Fitting a nanobody to a polymerase nucleotidyl transferase domain-containing protein

A surface that mixes acidic side chains with serines and hydrophobic groups poses a chemical problem: a binder that covers it must make up for the water stripped from its polar atoms. The site considered here, formed by helices, strand and loops of a polymerase nucleotidyl transferase domain-containing protein from Methylobacteriaceae, is such a surface. All structures and binding outcomes below are computational estimates, and none has been measured.

Target sequence: MTTPASVAELVPATAEYPALKTLLEWIEAVYVLEDVLLFGSRAKGSADPDNDWDILVVLPDNADERLLDPLLGYETQRGSGVYADVLCSLKSEFLSDLTVANSRTRDIAGHAVCVFSR

Starting nanobody: QVQLQESGGGLVQPGGSLRLSCAASGFDINPAVMSWVRQAPGEGREWVSGIRVRSDYTDYADSVKGRFTIARDNVKNTLYLLMDSLKSDDTAVYYCAKLRSGGKLLDLSDIISWGQGTQVTVSS

In silico complex, binder last:
């Protein structure tokens, strides 16, 4: 593995989000992961109170393909105390898409904050 | 800017073989998630095969398993679909596609870029 930086090094670390405490514990229990990022309106500080929490789970490149199933993200956040959209990315795919003009990944990296890192 | 250009389609007899190519530019295919999707006349899009290039994970639709092989050349930044034992049911426009990071291979909603397509026609 020739990854000189974790994804967490590309974004600010932030103070804890108490509302996410249960969700982050459940994400850690379900996923073999490297980092968890918060993005979207909650990370930008522009959220309406009704907005979902946008969560990106960064997985190691050898992660089981089953961890990419969006149903797993739905099941993991259900009952956690927030309503969250839980997305996954493999590390190398995330880093590659940062080099693609106008990609969603570049947009996320431009405002996301790290909320958990192993 | 992501661009995908397919080539290698054509007319072939049943039982024949073709190799489709997809030249990629604007990104490196090595850490990418790529797939082939086809569309027969009057039908919806059908996922054919996909690859997570870095992890060398591949998968195939049941209808082509054992007959088609997805491959790549990271130096040429090119994705391939090697098609053997072609049947009339394989007649379609074949598209090369790039998926978002973390996209699930068979999920067409995770595709963020498409090529123009190349026609494959299997008839006697």
């Amino acid at each position: 593995m020739t990854t000189p930086a974790s994804v967490a090094e590309l974004v600010p670390a932030t103070a804890e989000y108490p509302a996410l405490k249960t969700l982050l514990e459940w994400i850690e229990a379900v996923y073999v992961l490297e980092d968890v990022l918060l993005f979207g309106s909650r990370a930008k500080g522009s959220a309406d109170p009704d907005n979902d929490w946008d969560i990106l789970v960064v997985l190691p490149d050898n992660a089981d393909e089953r961890l990419l199933d969006p149903l797993l993200g739905y099941e993991t956040q259900r009952g956690s105390g927030v309503y969250a959209d839980v997305l996954c990315s493999l590390k190398s795919e995330f880093l590659s898409d940062l080099t693609v003009a106008n990609s969603r990944t570049r947009d996320i990296a431009g405002h996301a904050v790290c909320v958990f890192s192993r | 800017q992501v661009q995908l250009q397919e080539s290698g389609g054509g007319l072939v007899q049943p039982g024949g073989s073709l190799r489709l190519s997809c030249a990629a530019s604007g990104f490196d295919i090595n850490p990418a998630v790529m797939s082939w999707v086809r569309q027969a006349p009057g039908e919806g899009r059908e996922w054919v095969s996909g690859i997570r290039v870095r992890s060398d994970y591949t998968d195939y639709a049941d209808s082509v398993k054992g007959r088609f092989t997805i491959a790549r050349d990271n130096v040429k930044n090119t994705l391939y679909l090697l098609m053997d034992s072609l049947k009339s049911d394989d007649t379609a426009v074949y598209y090369c596609a790039k998926l978002r990071s973390g996209g699930k291979l068979l999920d067409l909603s995770d595709i963020i870029s498409w090529g123009q397509g190349t026609q494959v026609t299997v008839s006697s």

Residues are numbered sequentially along each chain, without an antibody numbering scheme. Changes are always in the nanobody, whose binding loops are CDR1, CDR2 and CDR3. Each variant is made from, and compared with, the parent, meaning the best design so far.

1. Q: What does P31T + R100A do? A: The variant is predicted to bind worse. In the parent, Pro31 of CDR1 rests against the target's Ser92 and Ser96, while Arg100 of CDR3 grazes target Cys88 and Asp97. The variant cannot be placed reliably, so its contacts are unknown. Losing either the rigid proline ring or the positive charge could be responsible, and neither change is kept.

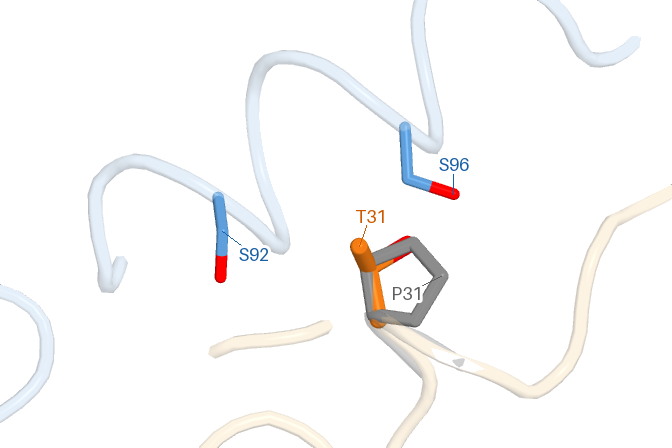
P31T laid onto the parent's pose, with the old side chain in gray, the new one in orange and target Ser92 and Ser96 in blue. Here and below, any dashes link polar atoms that lie close in one sampled model; some don't hold up in repeat predictions, and the text doesn't count them.

2. Q: How does R52I, in CDR2, fare? A: Predicted binding is far worse, and the parent stays. The binder's Arg52 forms salt bridges with target Glu65 and Glu93 and lies against target Leu90. No dependable pose emerges with isoleucine, which might suit a neighboring leucine but has neither the reach nor the charge to pair with the glutamates.

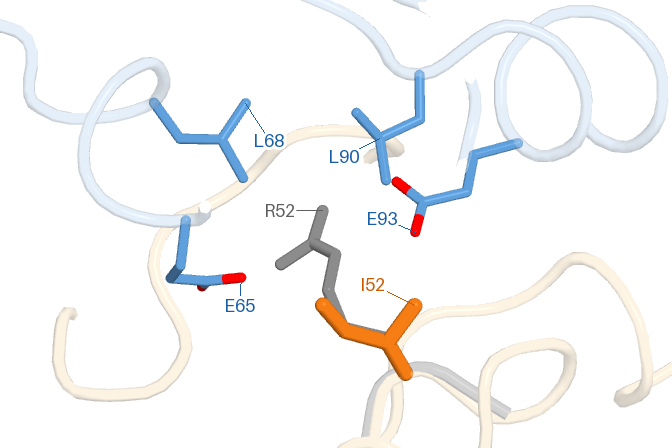
R52I on the parent's pose, beside target Glu65, Leu90 and Glu93.

3. Q: What follows from P31L + S55D? A: This pair is predicted to bind far worse and is dropped. Leucine replaces the proline seated on target Ser92 and Ser96, and aspartate replaces a CDR2 serine that just reaches target Asp61. A looser CDR1 or repulsion between acids could explain the loss, but the new geometry is uncertain and the effects cannot be separated.

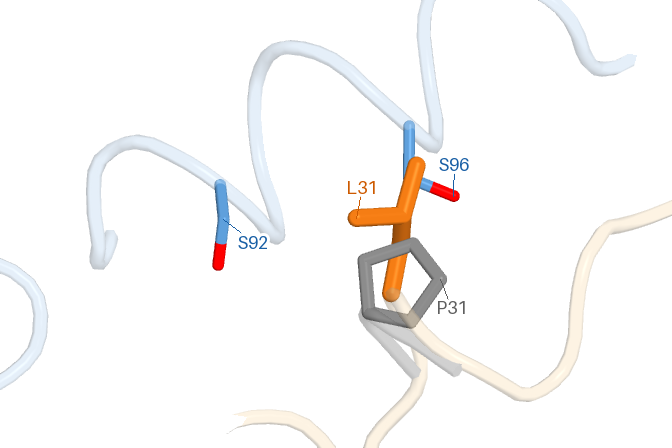
P31L overlaid on the parent's pose, near target Ser92 and Ser96.

4. Q: How does K98A + S101I, in CDR3, compare? A: It is predicted to bind far worse, so the parent stands. The binder's Lys98 makes a salt bridge with target Asp97. Its Ser101 hydrogen bonds to target Ser89 and the backbone of Phe94, nestles against Glu93, and bonds to Asp97 through its own backbone. The variant has no trustworthy placement; removing the charge, the hydroxyl or both probably disrupts this network.

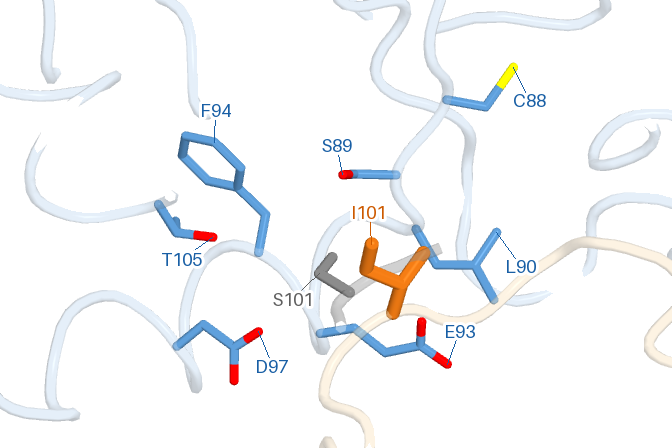
S101I on the parent's pose, among target Ser89, Glu93, Phe94 and Asp97.

5. Q: What is the effect of V33R + K104P? A: Modelled binding is far worse, and both changes are discarded. Val33 in CDR1 sits against target Glu93, and Lys104 in CDR3 against target Asp69. The replacements' contacts are unresolved. Arginine may be too large for the valine's space despite the nearby acid, while proline removes a charge and restricts the loop's backbone.

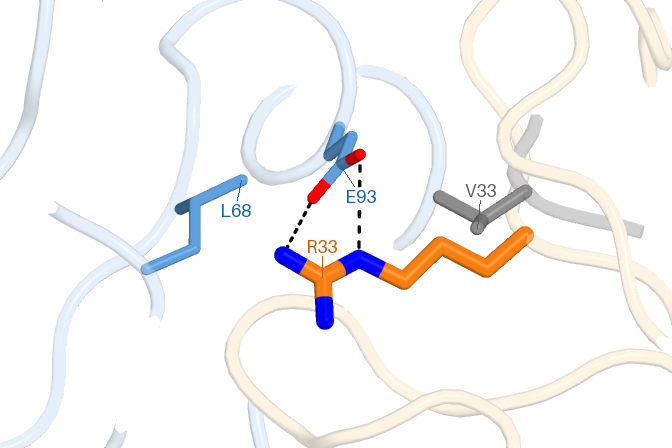
V33R with target Leu68 and Glu93.

6. Q: What happens with L105Y, in CDR3? A: The variant is predicted to bind far worse and is set aside. The binder's Leu105 only brushes target Glu65, and the tyrosine version has no reliable pose. These contacts do not explain so large a loss, though the leucine might help shape its own loop.

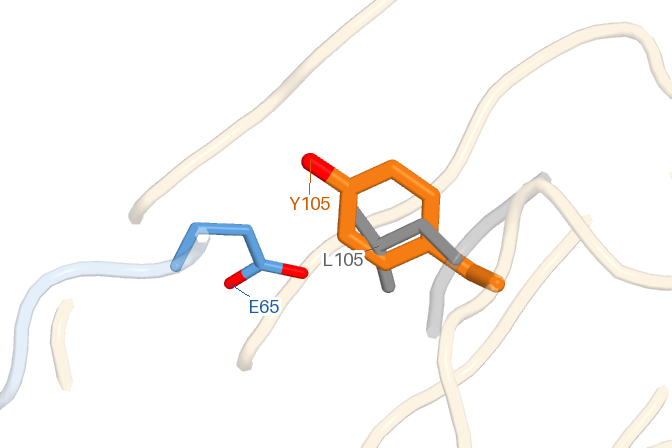
L105Y placed on the parent's pose, next to target Glu65.

7. Q: How does P31E + S101K fare? A: Far worse binding is predicted, leaving the parent in place. The binder gives up the proline beside target Ser92 and Ser96, along with the serine that bonds to target Ser89 and Phe94. Its new arrangement is unclear. Lysine complements the nearby acids in charge but may be too long for the serine's niche, and the glutamate could also contribute.

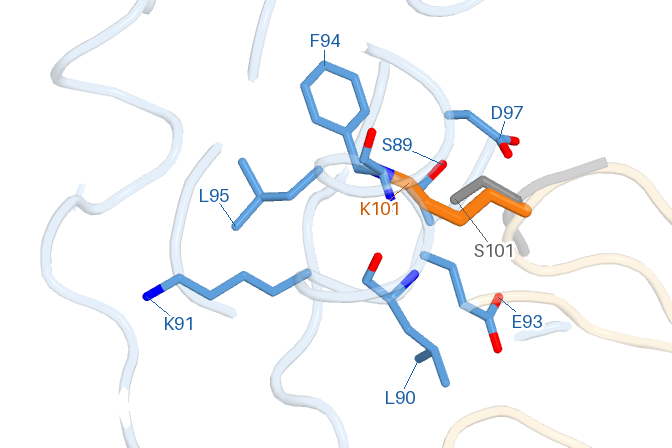
S101K on the parent's pose, with target Ser89, Glu93, Phe94 and Asp97.

8. Q: What does Y57N + L105N do? A: The pair is expected to bind far worse and is not retained. Tyr57 of CDR2 leans on target Glu65, which Leu105 of CDR3 touches lightly. No firm pose is available for the variant. Small, polar asparagines plausibly supply less packing surface, although the tyrosine's share of the loss is not isolated.

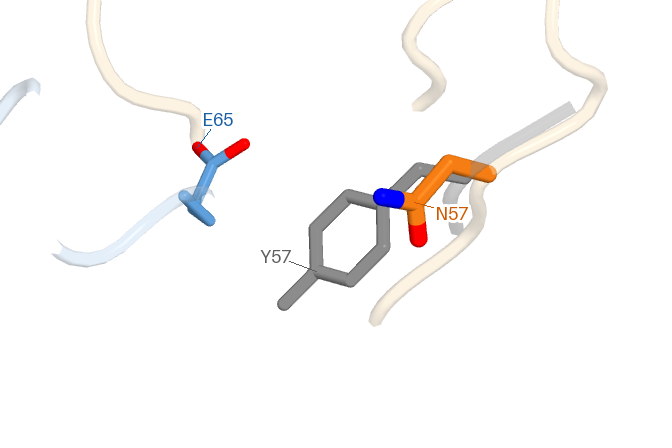
Y57N superimposed on the parent's pose, beside target Glu65.

9. Q: What comes of K98L + L105F? A: Binding is predicted to be far worse, so the parent is unchanged. Leucine cannot reproduce the salt bridge from binder Lys98 to target Asp97, and phenylalanine puts a ring where binder Leu105 skims target Glu65. Without a credible pose, either remains suspect, especially since a ring at position 105 is costly by itself in variant 6.

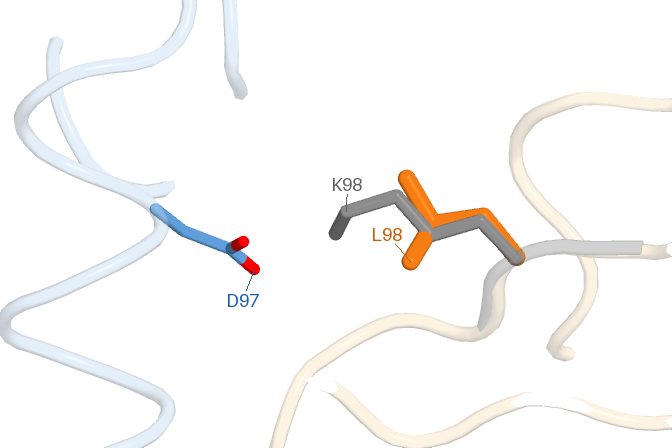
K98L on the parent's pose, with target Asp97.

10. Q: How does F27Y, in CDR1, compare? A: It is predicted to bind far worse and is dropped. The binder's Phe27 makes only marginal contact with target Val100, and the variant's position is uncertain. The change adds just a hydroxyl, and the contacts do not account for its cost.

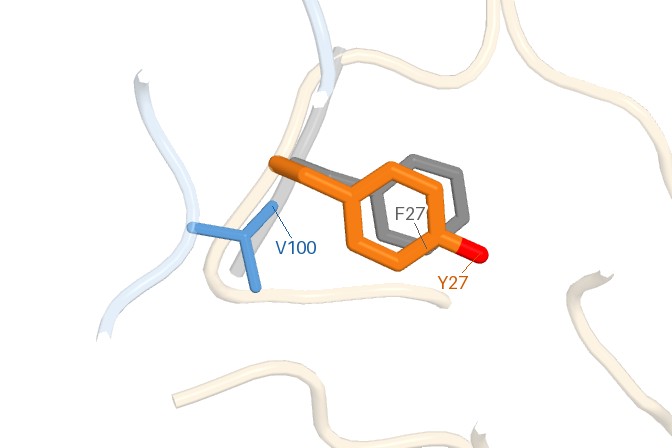
F27Y near target Val100.

11. Q: What is the effect of G102N, in CDR3? A: Computed binding is far worse, and glycine stays. The backbone of binder Gly102 hydrogen bonds to target Glu93, whereas the asparagine's contacts cannot be assigned with confidence. Glycine takes little room and allows unusual backbone angles, so a side chain here may crowd the interface or bend the loop away.

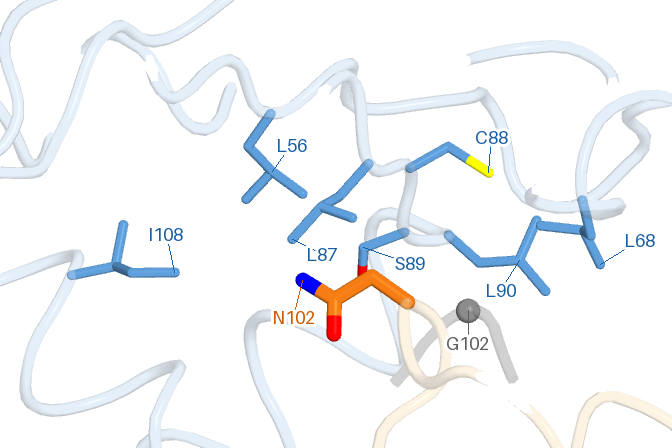
G102N with target Leu68, Leu87, Cys88, Ser89 and Leu90.

12. Q: What happens with S101G + K104E? A: This variant is predicted to bind worse and is not carried forward. Glycine lacks the hydroxyl that binder Ser101 offers to target Ser89 and Phe94, and glutamate reverses the binder's charge beside target Asp69. Lost hydrogen bonds and repulsion are both reasonable explanations, but there is no secure pose to help distinguish them.

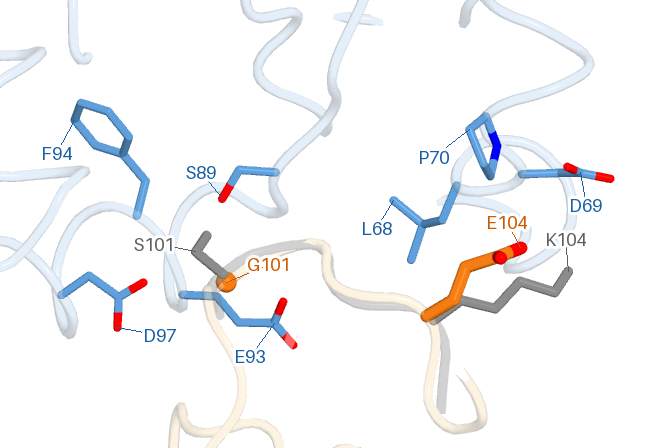
S101G + K104E with target Asp69, Ser89, Glu93, Phe94 and Asp97.

13. Q: How does D28T + R54Q fare? A: It is predicted to bind far better and becomes the parent. In CDR1, Thr28 grazes target Ser96, much as the aspartate does. In CDR2, Arg54 presses against target Ser92, whereas Gln54 lightly touches target Asp61 and Ser92. Elsewhere, binder Arg52 gains packing against target Glu93, its existing salt-bridge partner. Removing a negative charge near an acidic surface may help, or the shorter glutamine may let CDR2 settle. Neither change is tested alone, and these modest shifts do not fully explain the large gain.

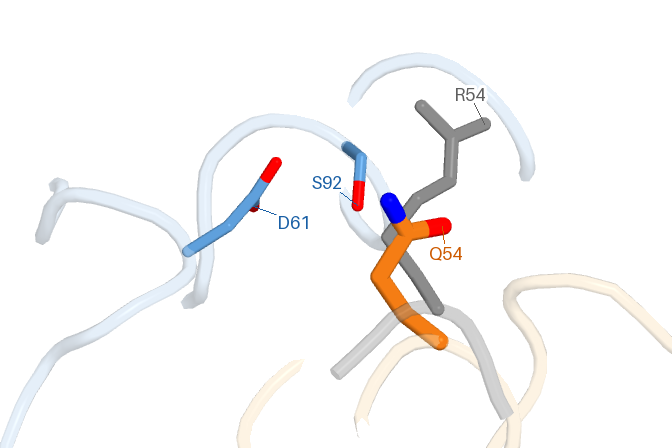
R54Q with target Asp61 and Ser92.

14. Q: What does S101Y do? A: Against the new parent, predicted binding is far worse, so serine is kept. Binder Ser101 hydrogen bonds with target Ser89, Phe94 and Asp97 while fitting against Glu93. Tyrosine yields no convincing pose. It retains a hydroxyl but carries it beyond a bulky ring, which suggests that this position needs small size as well as hydrogen bonding.

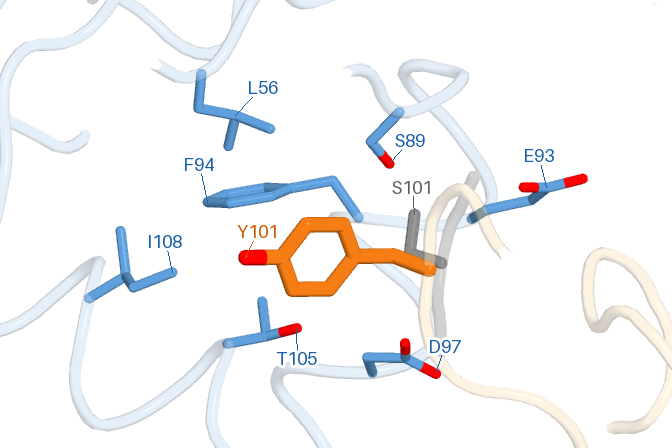
S101Y among target Ser89, Glu93, Phe94 and Asp97.

15. Q: What follows from R52F? A: The variant is modelled to bind far worse and is discarded. In the parent, Arg52 pairs with target Glu65 and Glu93 and lies along Leu90 and Glu93. Phenylalanine's placement is unresolved, but its result echoes that of isoleucine: hydrophobic surface seems unable to stand in for the salt bridges.

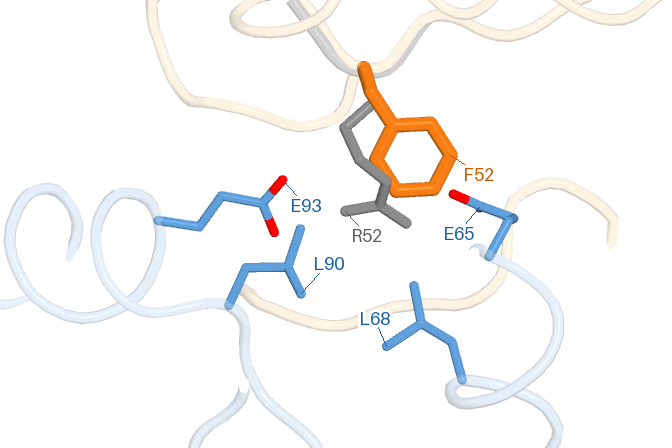
R52F on the parent's pose, beside target Glu65, Leu90 and Glu93.

16. Q: How does R100V compare? A: Far worse binding is predicted, and arginine remains. In this parent, binder Arg100 hydrogen bonds to the backbone of target Cys88. The variant cannot be positioned with confidence, but valine's side chain has no donor for that bond. Alanine has none either, so the arginine's polar reach may also matter in variant 1, where its contact is looser and the loss smaller.

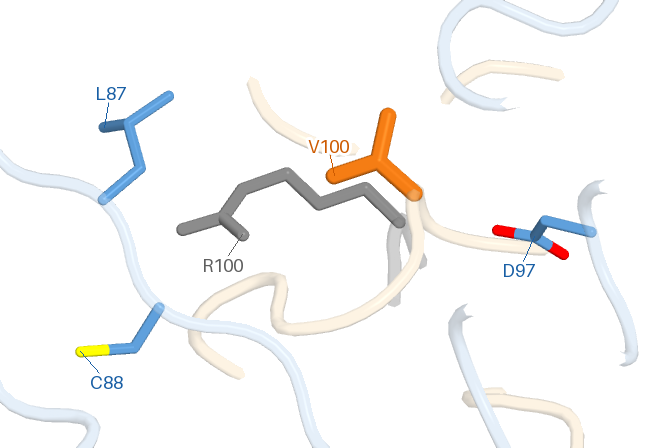
R100V with target Leu87, Cys88 and Asp97.

17. Q: What comes of P31Y + R52M? A: The pair is predicted to bind far worse, and the parent holds. A large ring replaces the proline against target Ser92 and Ser96, and a neutral chain replaces the arginine paired with target Glu65 and Glu93. The new contacts are unknown. Lost charge fits the other results at binder position 52, though the tyrosine may add to the cost.

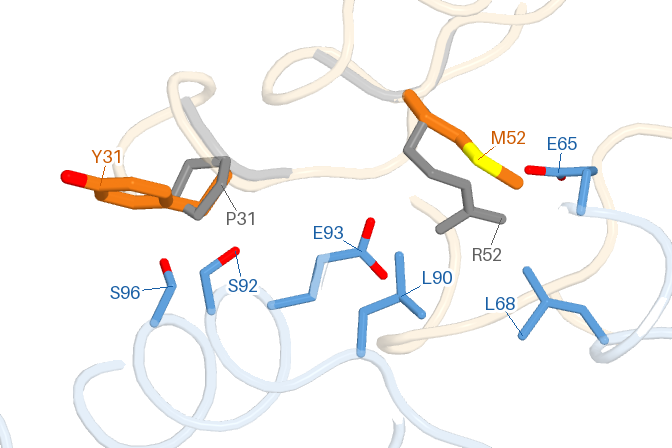
P31Y + R52M on the parent's pose, with target Glu65, Leu90, Ser92, Glu93 and Ser96.

18. Q: What is the effect of K104R? A: The variant is predicted to bind better, and the change is kept. In the parent, Lys104 of CDR3 forms a salt bridge with target Asp69. Arg104 preserves that bridge and also lies against target Leu68, Asp69 and Pro70. Its longer side chain and broad, flat guanidinium group probably add packing while keeping the charge pair.

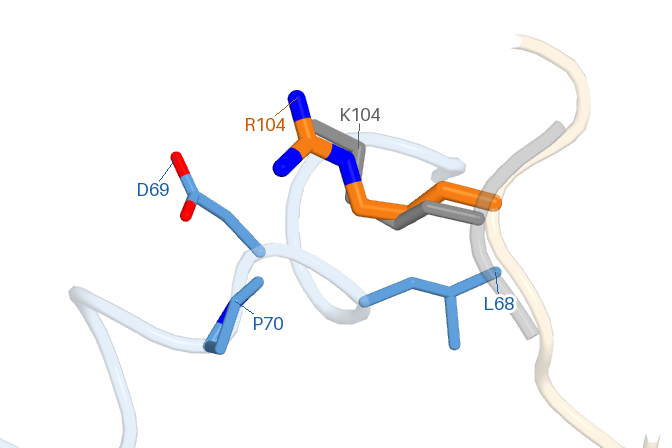
K104R with target Leu68, Asp69 and Pro70.

The best design overall is variant 18, which carries D28T + R54Q + K104R. It is predicted to bind far better than the starting nanobody, with moderate confidence in the modelled interface.

Final nanobody: QVQLQESGGGLVQPGGSLRLSCAASGFTINPAVMSWVRQAPGEGREWVSGIRVQSDYTDYADSVKGRFTIARDNVKNTLYLLMDSLKSDDTAVYYCAKLRSGGRLLDLSDIISWGQGTQVTVSS

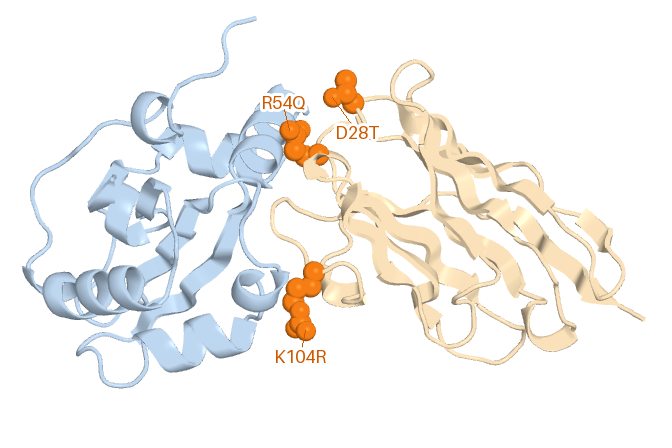
The whole final complex, with the target in pale blue, the binder in pale orange and the side chains of D28T + R54Q + K104R as orange spheres.

What does this target want from a binder? The predictions favor positive side chains placed to meet particular acids: binder Arg52 with target Glu65 and Glu93, binder Lys98 with target Asp97, and binder Arg104 with target Asp69. Single changes support the arginines, whereas the lysine is only altered in pairs.

They also favor a closely fitted CDR3, with a long hydrogen-bond donor at Arg100, a small hydroxyl side chain at Ser101 and no side chain at Gly102. Together these engage the target's stretch from Leu87 to Asp97. Around them, the binder's compact Pro31 and Val33 and aromatic Tyr57 supply packing, though none is tested alone. The neutral, polar Thr28 and Gln54 are favored as a pair, with the glutamine resting against target Asp61 and Ser92 in the final model.

The predictions argue against hydrophobic replacements for binder Arg52 or Arg100, added bulk at Ser101 or Gly102, and tyrosine in place of Phe27 or Leu105, where even a lightly touching residue appears costly to change.